Engineer: The target is Immunity protein 35 from Agrococcus, possibly just one domain of it: MDAEREASPGISRERALEIVRLMLDALEAQSGARYAIFDGERGIDGILDHGDVWIVVWNAADFVATGDARRMLIGAGPYLVAKDDGAVAMLPSAFPVDEGVSRWRASRGR
The starting antibody Fv, numbered sequentially along each chain, is: VH: DVKLVESGGGLVKLGGSLKLSCAASGFTLSSYAMSWVRQTPEKRLELVATIFDIGNIVYHPDTMKGRFTISRDNAKNTLYLQMSSLKSEDTALYYCARGAYWLGYVFEYWGQGTTLTVSS VL: DVVMTQTPLSLPVSLGDPASISCRSSQSVLDPLGNEFLHWYLQKPGQSPKLLIYKVSNRFSGVPDKFSGSGSGTDFTLKISRVEAEDQGVYFCSQVHYADATFGGGTKLEIK

The two are predicted to dock like this:
Amino acid sequence: MDAEREASPGISRERALEIVRLMLDALEAQSGARYAIFDGERGIDGILDHGDVWIVVWNAADFVATGDARRMLIGAGPYLVAKDDGAVAMLPSAFPVDEGVSRWRASRGR
Amino acid sequence: DVKLVESGGGLVKLGGSLKLSCAASGFTLSSYAMSWVRQTPEKRLELVATIFDIGNIVYHPDTMKGRFTISRDNAKNTLYLQMSSLKSEDTALYYCARGAYWLGYVFEYWGQGTTLTVSS
Amino acid sequence: DVVMTQTPLSLPVSLGDPASISCRSSQSVLDPLGNEFLHWYLQKPGQSPKLLIYKVSNRFSGVPDKFSGSGSGTDFTLKISRVEAEDQGVYFCSQVHYADATFGGGTKLEIK
């Protein structure tokens, strides 16, 4: 019997993808570059369920489409979307996702 | 502690083949971009190959393409460089380096290197 | 290919004096996200290279604040405010363009 359950109403998978697409649209408007969320081709999933957050993985649209390393944008950290309130952050590309999420949780003082 | 230990270097004749190994400890190798970087006798540093943690994507500069293959065995936490059709200009000290996660592609940790000498 | 040119090639410095090393790229290192992946390494005698500065101006963990990086676009500088014996070695700049990384030719810093 679970005596304590984490409250996790919230942001659906589909809504998290919508939120991140809007973030990418804003980045595209600033630079003129094109970005895409991975779609599972080549074994790279575009969205991961990480418990209380969604992790959305993206890169340059050319790289997503072709898998060509010469087109891979270095420094494109995944987006985190909190399931409870929809808070969005681009995780630092300096750390593995698990570490980035842990640092994000710590920074919220929780 | 992060450690990278290269091995497998030696003296090889022109046109020969050799496989280098890099044993990693203190971290999960598959979570990082891993590279081979060589230092020539003139002390210049050159990227040889990278294997990224995303999608098993591999990069070789054009000058290395077709002759060198980077790979890894995640169960052994070991990085490899298979070299073939060796030329005299391949004589160098070969370093295994850990990139920061798909990131700035900084080489934050380096092994001590293993020497390849190509002779006629 | 992005060519990295370092000056000077040799840098004799009196103990305690400041030092400055220049790195110039053949093209802008700025990416579409606004990042400049320009890094500095030190290779001390008999050792492998070690990261000093990443992304132009950020000191890597454990690097003393006497090391500072600056610059933008194509022109970058590493400064050492007070040179000590343990700072001797060859300094390399490096840039990353997509999956490729290229290095400067190095600057040998020695106490004179």
């Amino acid at each position: 019997m679970d005596a304590e359950r984490e409250a996790s109403p919230g942001i659906s998978r589909e809504r998290a993808l919508e939120i991140v697409r809007l973030m990418l649209d804003a980045l595209e408007a600033q630079s003129g570059a094109r970005y895409a969320i991975f779609d599972g081709e080549r074994g790279i999933d575009g969205i991961l369920d990480h418990g209380d957050v969604w992790i959305v993985v993206w890169n340059a649209a050319d790289f997503v489409a072709t898998g060509d390393a010469r087109r891979m944008l270095i420094g494109a950290g995944p987006y985190l979307v909190a399931k409870d309130d929809g808070a969005v952050a681009m995780l630092p590309s300096a750390f593995p996702v698990d570490e980035g999420v842990s640092r994000w949780r710590a920074s919220r003082g929780r | 502690d992060v450690k990278l230990v290269e091995s497998g270097g030696g003296l090889v004749k022109l046109g020969g083949s050799l496989k280098l190994s890099c044993a990693a400890s203190g971290f999960t190798l598959s979570s990082y971009a891993m590279s081979w970087v060589r230092q020539t006798p003139e002390k210049r540093l050159e990227l040889v190959a990278t294997i990224f943690d995303i999608g098993n994507i591999v990069y070789h500069p054009d000058t290395m393409k077709g002759r060198f293959t980077i790979s890894r065995d995640n169960a052994k936490n070991t990085l490899y460089l298979q070299m073939s059709s060796l030329k005299s200009e391949d004589t160098a000290l070969y370093y295994c380096a850990r990139g920061a996660y798909w990131l700035g592609y900084v080489f934050e940790y380096w092994g001590q290197g293993t020497t390849l000498t190509v002779s006629s | 290919d992005v060519v990295m040119t370092q000056t000077p090639l040799s840098l004799p410095v009196s103990l305690g004096d400041p030092a400055s090393i220049s790195c110039r790229s053949s093209q802008s290192v700025l990416d579409p996200l606004g990042n400049e992946f320009l890094h500095w390494y030190l290779q001390k005698p008999g050792q492998s290279p070690k990261l000093l500065i990443y992304k132009v101006s950020n000191r890597f963990s454990g690097v003393p604040d006497k090391f500072s990086g600056s610059g933008s676009g194509t022109d970058f500088t590493l400064k050492i405010s007070r040179v000590e014996a343990e700072d001797q070695g060859v300094y390399f700049c490096s840039q990353v363009h997509y999956a490729d990384a290229t290095f400067g030719g190095g600057t040998k810093l020695e106490i004179k």

Analyst: Every structure and outcome here comes from computation, not measurement.

Engineer: Light Ala99, in CDR-L3, rests against target Ala69. What does A99Y do?

Analyst: It is expected to reduce affinity, so the starting design remains the reference. Tyrosine adds target Arg70, but light Pro32 and Leu33 lose target Ala33 and Tyr35, respectively. The bulky ring may shift the light chain.

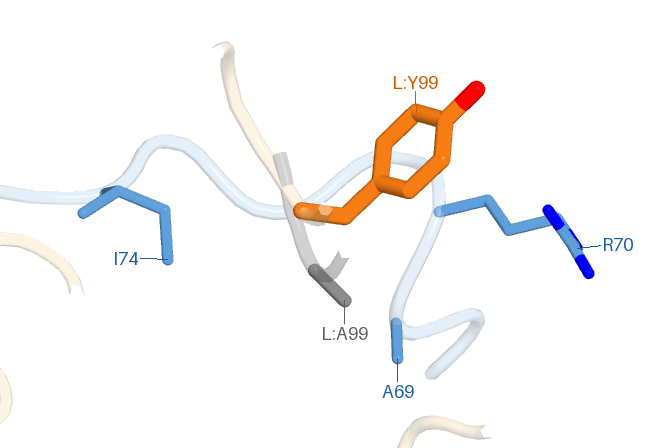
Light A99Y near target Ala69, Arg70 and Ile74, with the old side chain gray, the new one orange and target residues blue. These views use one predicted model apiece and draw its polar contacts as dashes; the discussion ignores those that don't recur across predictions.

Engineer: Heavy Gly104, in CDR-H3, grazes target Ile74. How does G104A fare?

Analyst: Predicted affinity is essentially unchanged, and glycine stays. Alanine only brushes target Ile74 and Gly75, probably too lightly to matter.

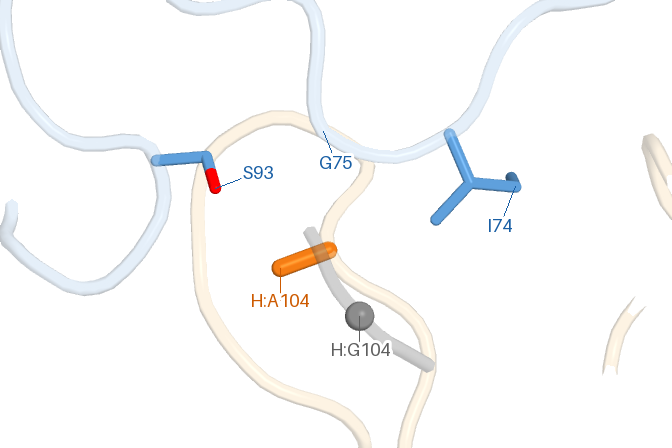
Heavy G104A beside target Ile74, Gly75 and Ser93.

Engineer: In the same loop, heavy Tyr101 lies against target Phe95 and Pro96. What about Y101S?

Analyst: This mutant outperforms in silico and becomes the reference. Serine keeps both contacts, while heavy Leu103 gains target Ile74 and Ala76. A small side chain may let the loop settle closer.

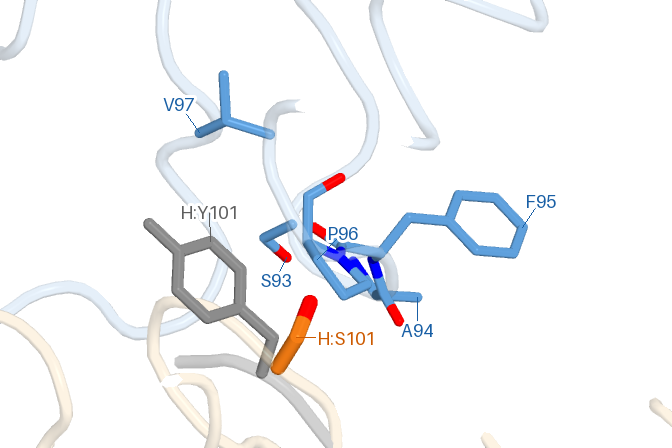
Heavy Y101S with target Ser93 through Val97.

Engineer: Next come heavy Y59T and Y105M together. Tyr59, in CDR-H2, touches target Ala69 and Arg70; Tyr105, in CDR-H3, touches target Ile74 and Ala94.

Analyst: The pair is less likely to bind, by the model, and both tyrosines stay. Threonine merely skims target Ala69, and methionine target Ile74. Heavy Leu103 also loses target Ala76, and light Ala99 target Ala69. The broad rings probably supply useful packing, though neither substitution is isolated.

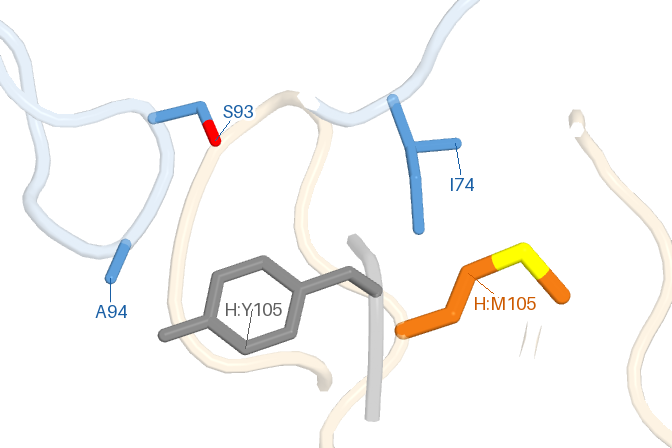
Heavy Y105M near target Ile74, Ser93 and Ala94.

Engineer: Heavy Phe52, in CDR-H2, meets target Met72, while light Asp31, in CDR-L1, has no lasting contact. What happens with heavy F52M plus light D31I?

Analyst: They are expected to reduce affinity sharply, so the reference stands. Methionine still meets target Met72, and isoleucine grazes target Leu73 and Ile74. Light Leu33 trades target Tyr35 for Leu27, and CDR-H3 loses contacts with target Ala76 and Ala94. Either substitution could be unsettling neighboring loops.

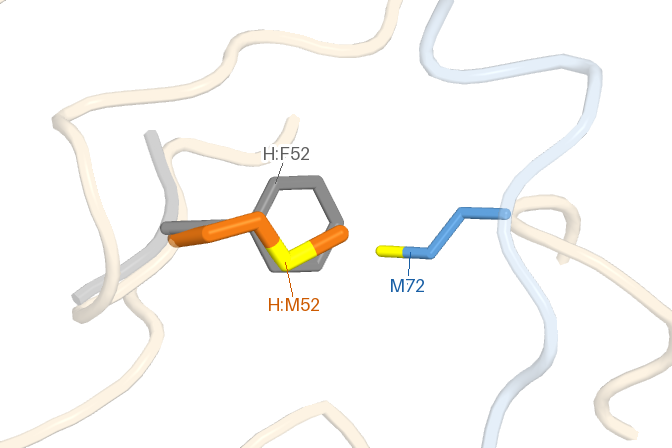
Heavy F52M beside target Met72.

Engineer: Heavy Ala100, in CDR-H3, sits against target Ala94. And A100Q?

Analyst: It is expected to enhance affinity and is carried forward. Glutamine keeps target Ala94 and reaches Ser93, forming a hydrogen bond. Heavy Ser101 gains a backbone-to-backbone hydrogen bond with that same serine, heavy Ser31 meets target Pro96, and heavy Trp102 meets target Gly77. This polar anchoring apparently outweighs the packing that heavy Leu103 and Tyr105 give up.

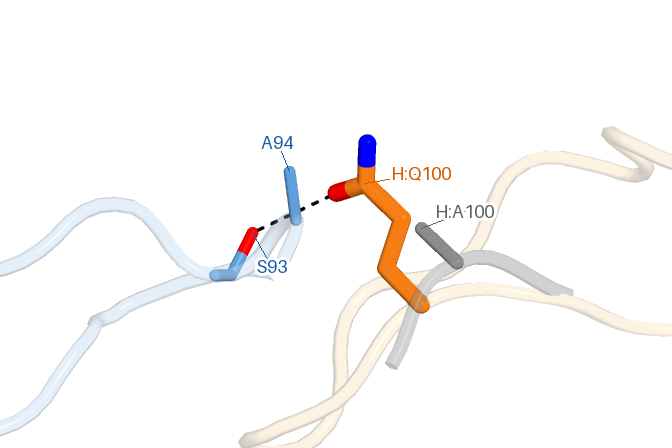
Heavy A100Q with target Ser93 and Ala94.

Engineer: Besides that backbone bond, heavy Ser101 touches target Phe95, and light Asp31 now touches target Leu73. What of heavy S101E with light D31F?

Analyst: The mutant underperforms badly in silico and is dropped. Phenylalanine keeps target Leu73. Glutamate hydrogen-bonds to target Ser93, but the backbone bond disappears, as does heavy Gln100's hold on that serine. Heavy Tyr32 also loses target Pro96. Glutamate may displace its neighbor, although both steep declines so far also replace light Asp31, so the cause is unresolved.

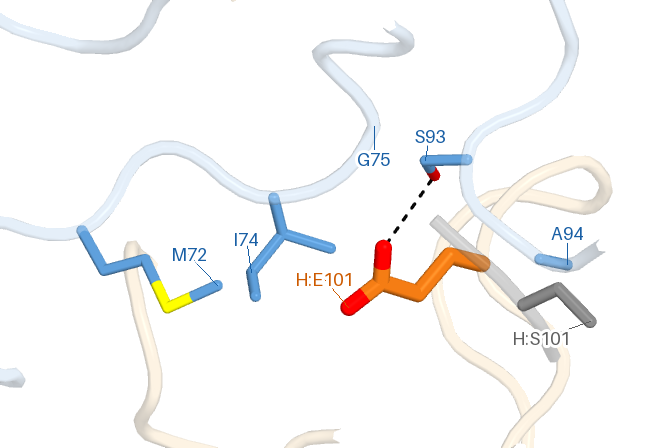
Heavy S101E, with the old binder overlaid on the new pose, near target Met72, Ile74, Gly75, Ser93 and Ala94.

Engineer: Light Leu33, in CDR-L1, nestles among target Leu27, Tyr35 and Leu73. How does L33W compare?

Analyst: By the model, it is less likely to bind, and leucine stays. Tryptophan keeps target Leu73 and reaches Trp58, but loses Leu27 and Tyr35. Light Asp31 and Pro32 lose contacts too. This hydrophobic patch seems to fit leucine better than a large, rigid ring.

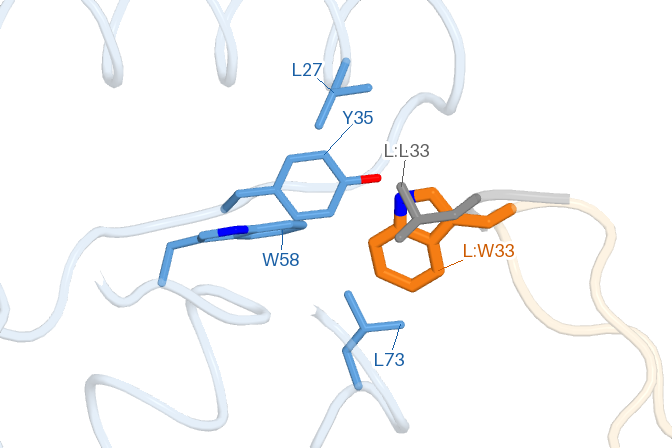
Light L33W among target Leu27, Tyr35, Trp58 and Leu73.

Engineer: Light Phe37, also in CDR-L1, leans on target Ile74. What does F37Y bring?

Analyst: It performs about equally in silico, so the reference keeps phenylalanine. Tyrosine preserves the packing and hydrogen-bonds to the backbone of target Ile74. That bond may only repay the cost of taking the hydroxyl out of water.

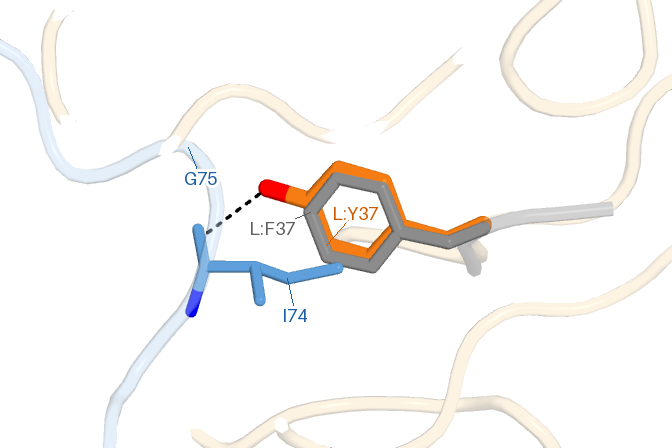
Light F37Y beside target Ile74 and Gly75.

Engineer: Take heavy S31P with light A99N. Heavy Ser31, in CDR-H1, touches target Pro96, and light Ala99 touches target Ala69.

Analyst: Together they are expected to reduce affinity, and neither is kept. Proline makes no stable contact, while asparagine hydrogen-bonds to the backbone of target Ala69. Heavy Gln100 lets go of target Ser93, and heavy Ser101 swaps its backbone bond there for a side-chain one. Disturbing that anchor may be the cost, whichever substitution causes it.

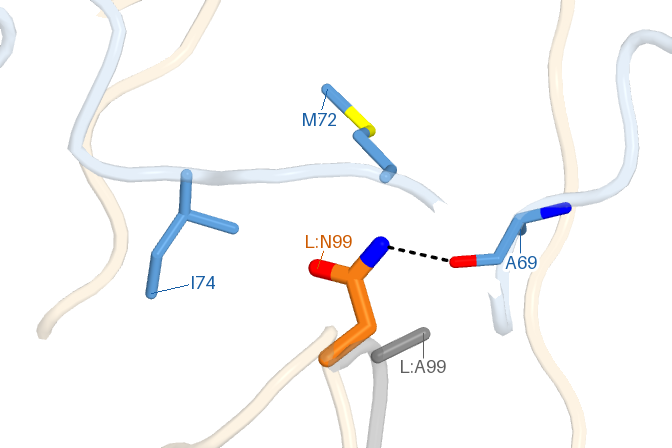
Light A99N near target Ala69, Met72 and Ile74.

Engineer: Heavy Gly55, in CDR-H2, just brushes target Ile44. What is the outcome for G55V?

Analyst: It underperforms in silico, so glycine remains. Valine contacts target Ile44 and Phe63, but heavy Leu103 loses Phe63, heavy Gln100 loses its packing against target Ser93, and light Asp31 loses target Leu73. A branched residue may strain a turn suited to glycine.

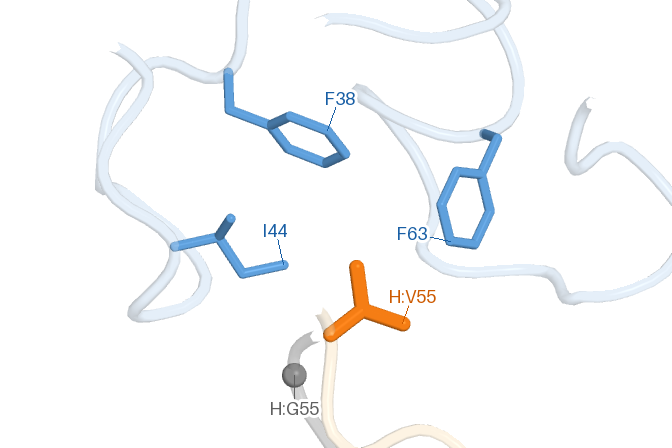
Heavy G55V near target Phe38, Ile44 and Phe63.

Engineer: Heavy Ser101 still bonds to target Ser93 and touches Phe95. What if S101Y restores tyrosine, now alongside heavy Gln100?

Analyst: The reversion is expected to reduce affinity, so serine stays. The ring contacts target Phe95 and Pro96, but heavy Ser31 and Tyr32 lose Pro96, and both hydrogen bonds to target Ser93 vanish. Serine beats tyrosine in both backgrounds, suggesting that space here is limited.

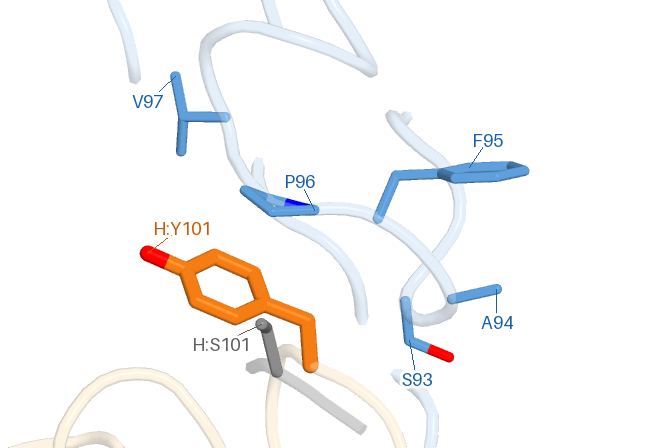
Heavy S101Y with target Ser93 through Val97.

Engineer: Heavy Ile57, in CDR-H2, contacts target Phe63 and Ala69; light Tyr98, in CDR-L3, contacts target Arg70 and Arg71. How do heavy I57T and light Y98S fare together?

Analyst: This mutant is more likely to bind, by the model, and becomes the reference. Threonine keeps both partners, serine retains only target Arg70, and light Asp31 loses target Leu73. The contacts do not explain the gain, and neither substitution can be credited alone.

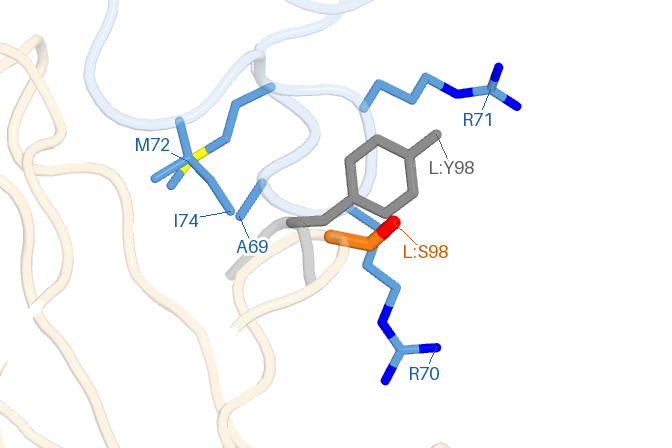
Light Y98S near target Ala69, Arg70, Arg71, Met72 and Ile74.

Engineer: With heavy Thr57 against target Phe63 and Ala69, what does T57P do?

Analyst: Expected affinity holds about level, and threonine stays. Proline keeps both contacts, though heavy Tyr59 loses target Ala69. The threonine hydroxyl therefore seems dispensable.

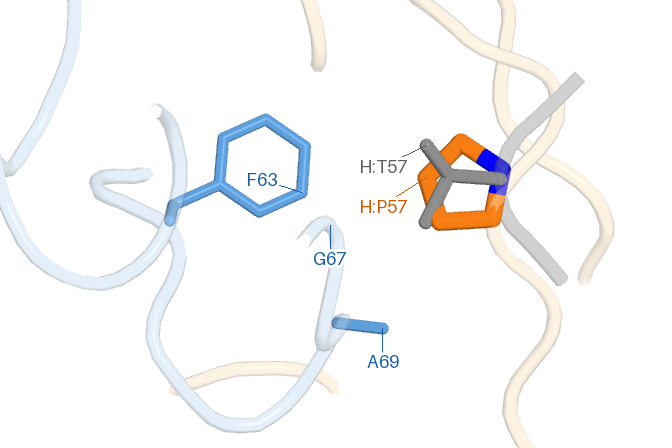
Heavy T57P beside target Phe63, Gly67 and Ala69.

Engineer: Which design is best overall?

Analyst: The one carrying heavy I57T, A100Q and Y101S with light Y98S. It far outperforms the start in silico, with a confidently predicted interface: VH: DVKLVESGGGLVKLGGSLKLSCAASGFTLSSYAMSWVRQTPEKRLELVATIFDIGNTVYHPDTMKGRFTISRDNAKNTLYLQMSSLKSEDTALYYCARGQSWLGYVFEYWGQGTTLTVSS VL: DVVMTQTPLSLPVSLGDPASISCRSSQSVLDPLGNEFLHWYLQKPGQSPKLLIYKVSNRFSGVPDKFSGSGSGTDFTLKISRVEAEDQGVYFCSQVHSADATFGGGTKLEIK

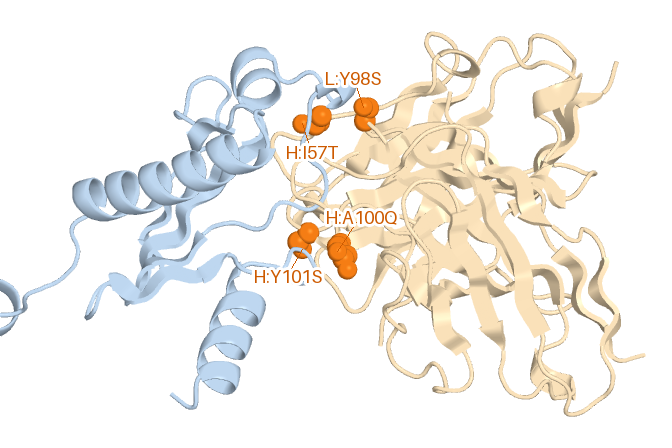
The final complex, with the target pale blue, the binder pale orange and side chains that differ from the start as orange spheres.

Engineer: What does this target want from a binder?

Analyst: The predictions favor a polar anchor at target Ser93, with glutamine at heavy 100 and a small serine at heavy 101. Hydrophobic packing surrounds it. Heavy Trp102 contacts target Val57, Pro78 and Val97, and heavy Leu103 meets target Phe63 and Met72; both also hydrogen-bond to the target backbone, though neither was varied.

The favored design keeps aromatic rings at heavy 52, 59 and 105 and light 37, facing target Ala69, Arg70, Met72 and Ile74, and leucine at light 33 for the patch around target Leu27, Tyr35 and Leu73. Compact residues suit heavy 57 and light 98, at least as a pair. Heavy Asp62, in the framework, forms a salt bridge with target Arg70.

The predictions argue against added bulk at heavy 55 and 101 or light 33 and 99, and suggest caution in replacing light Asp31. An extra contact or hydrogen bond tends not to help predicted affinity when it loosens the hold on target Ser93.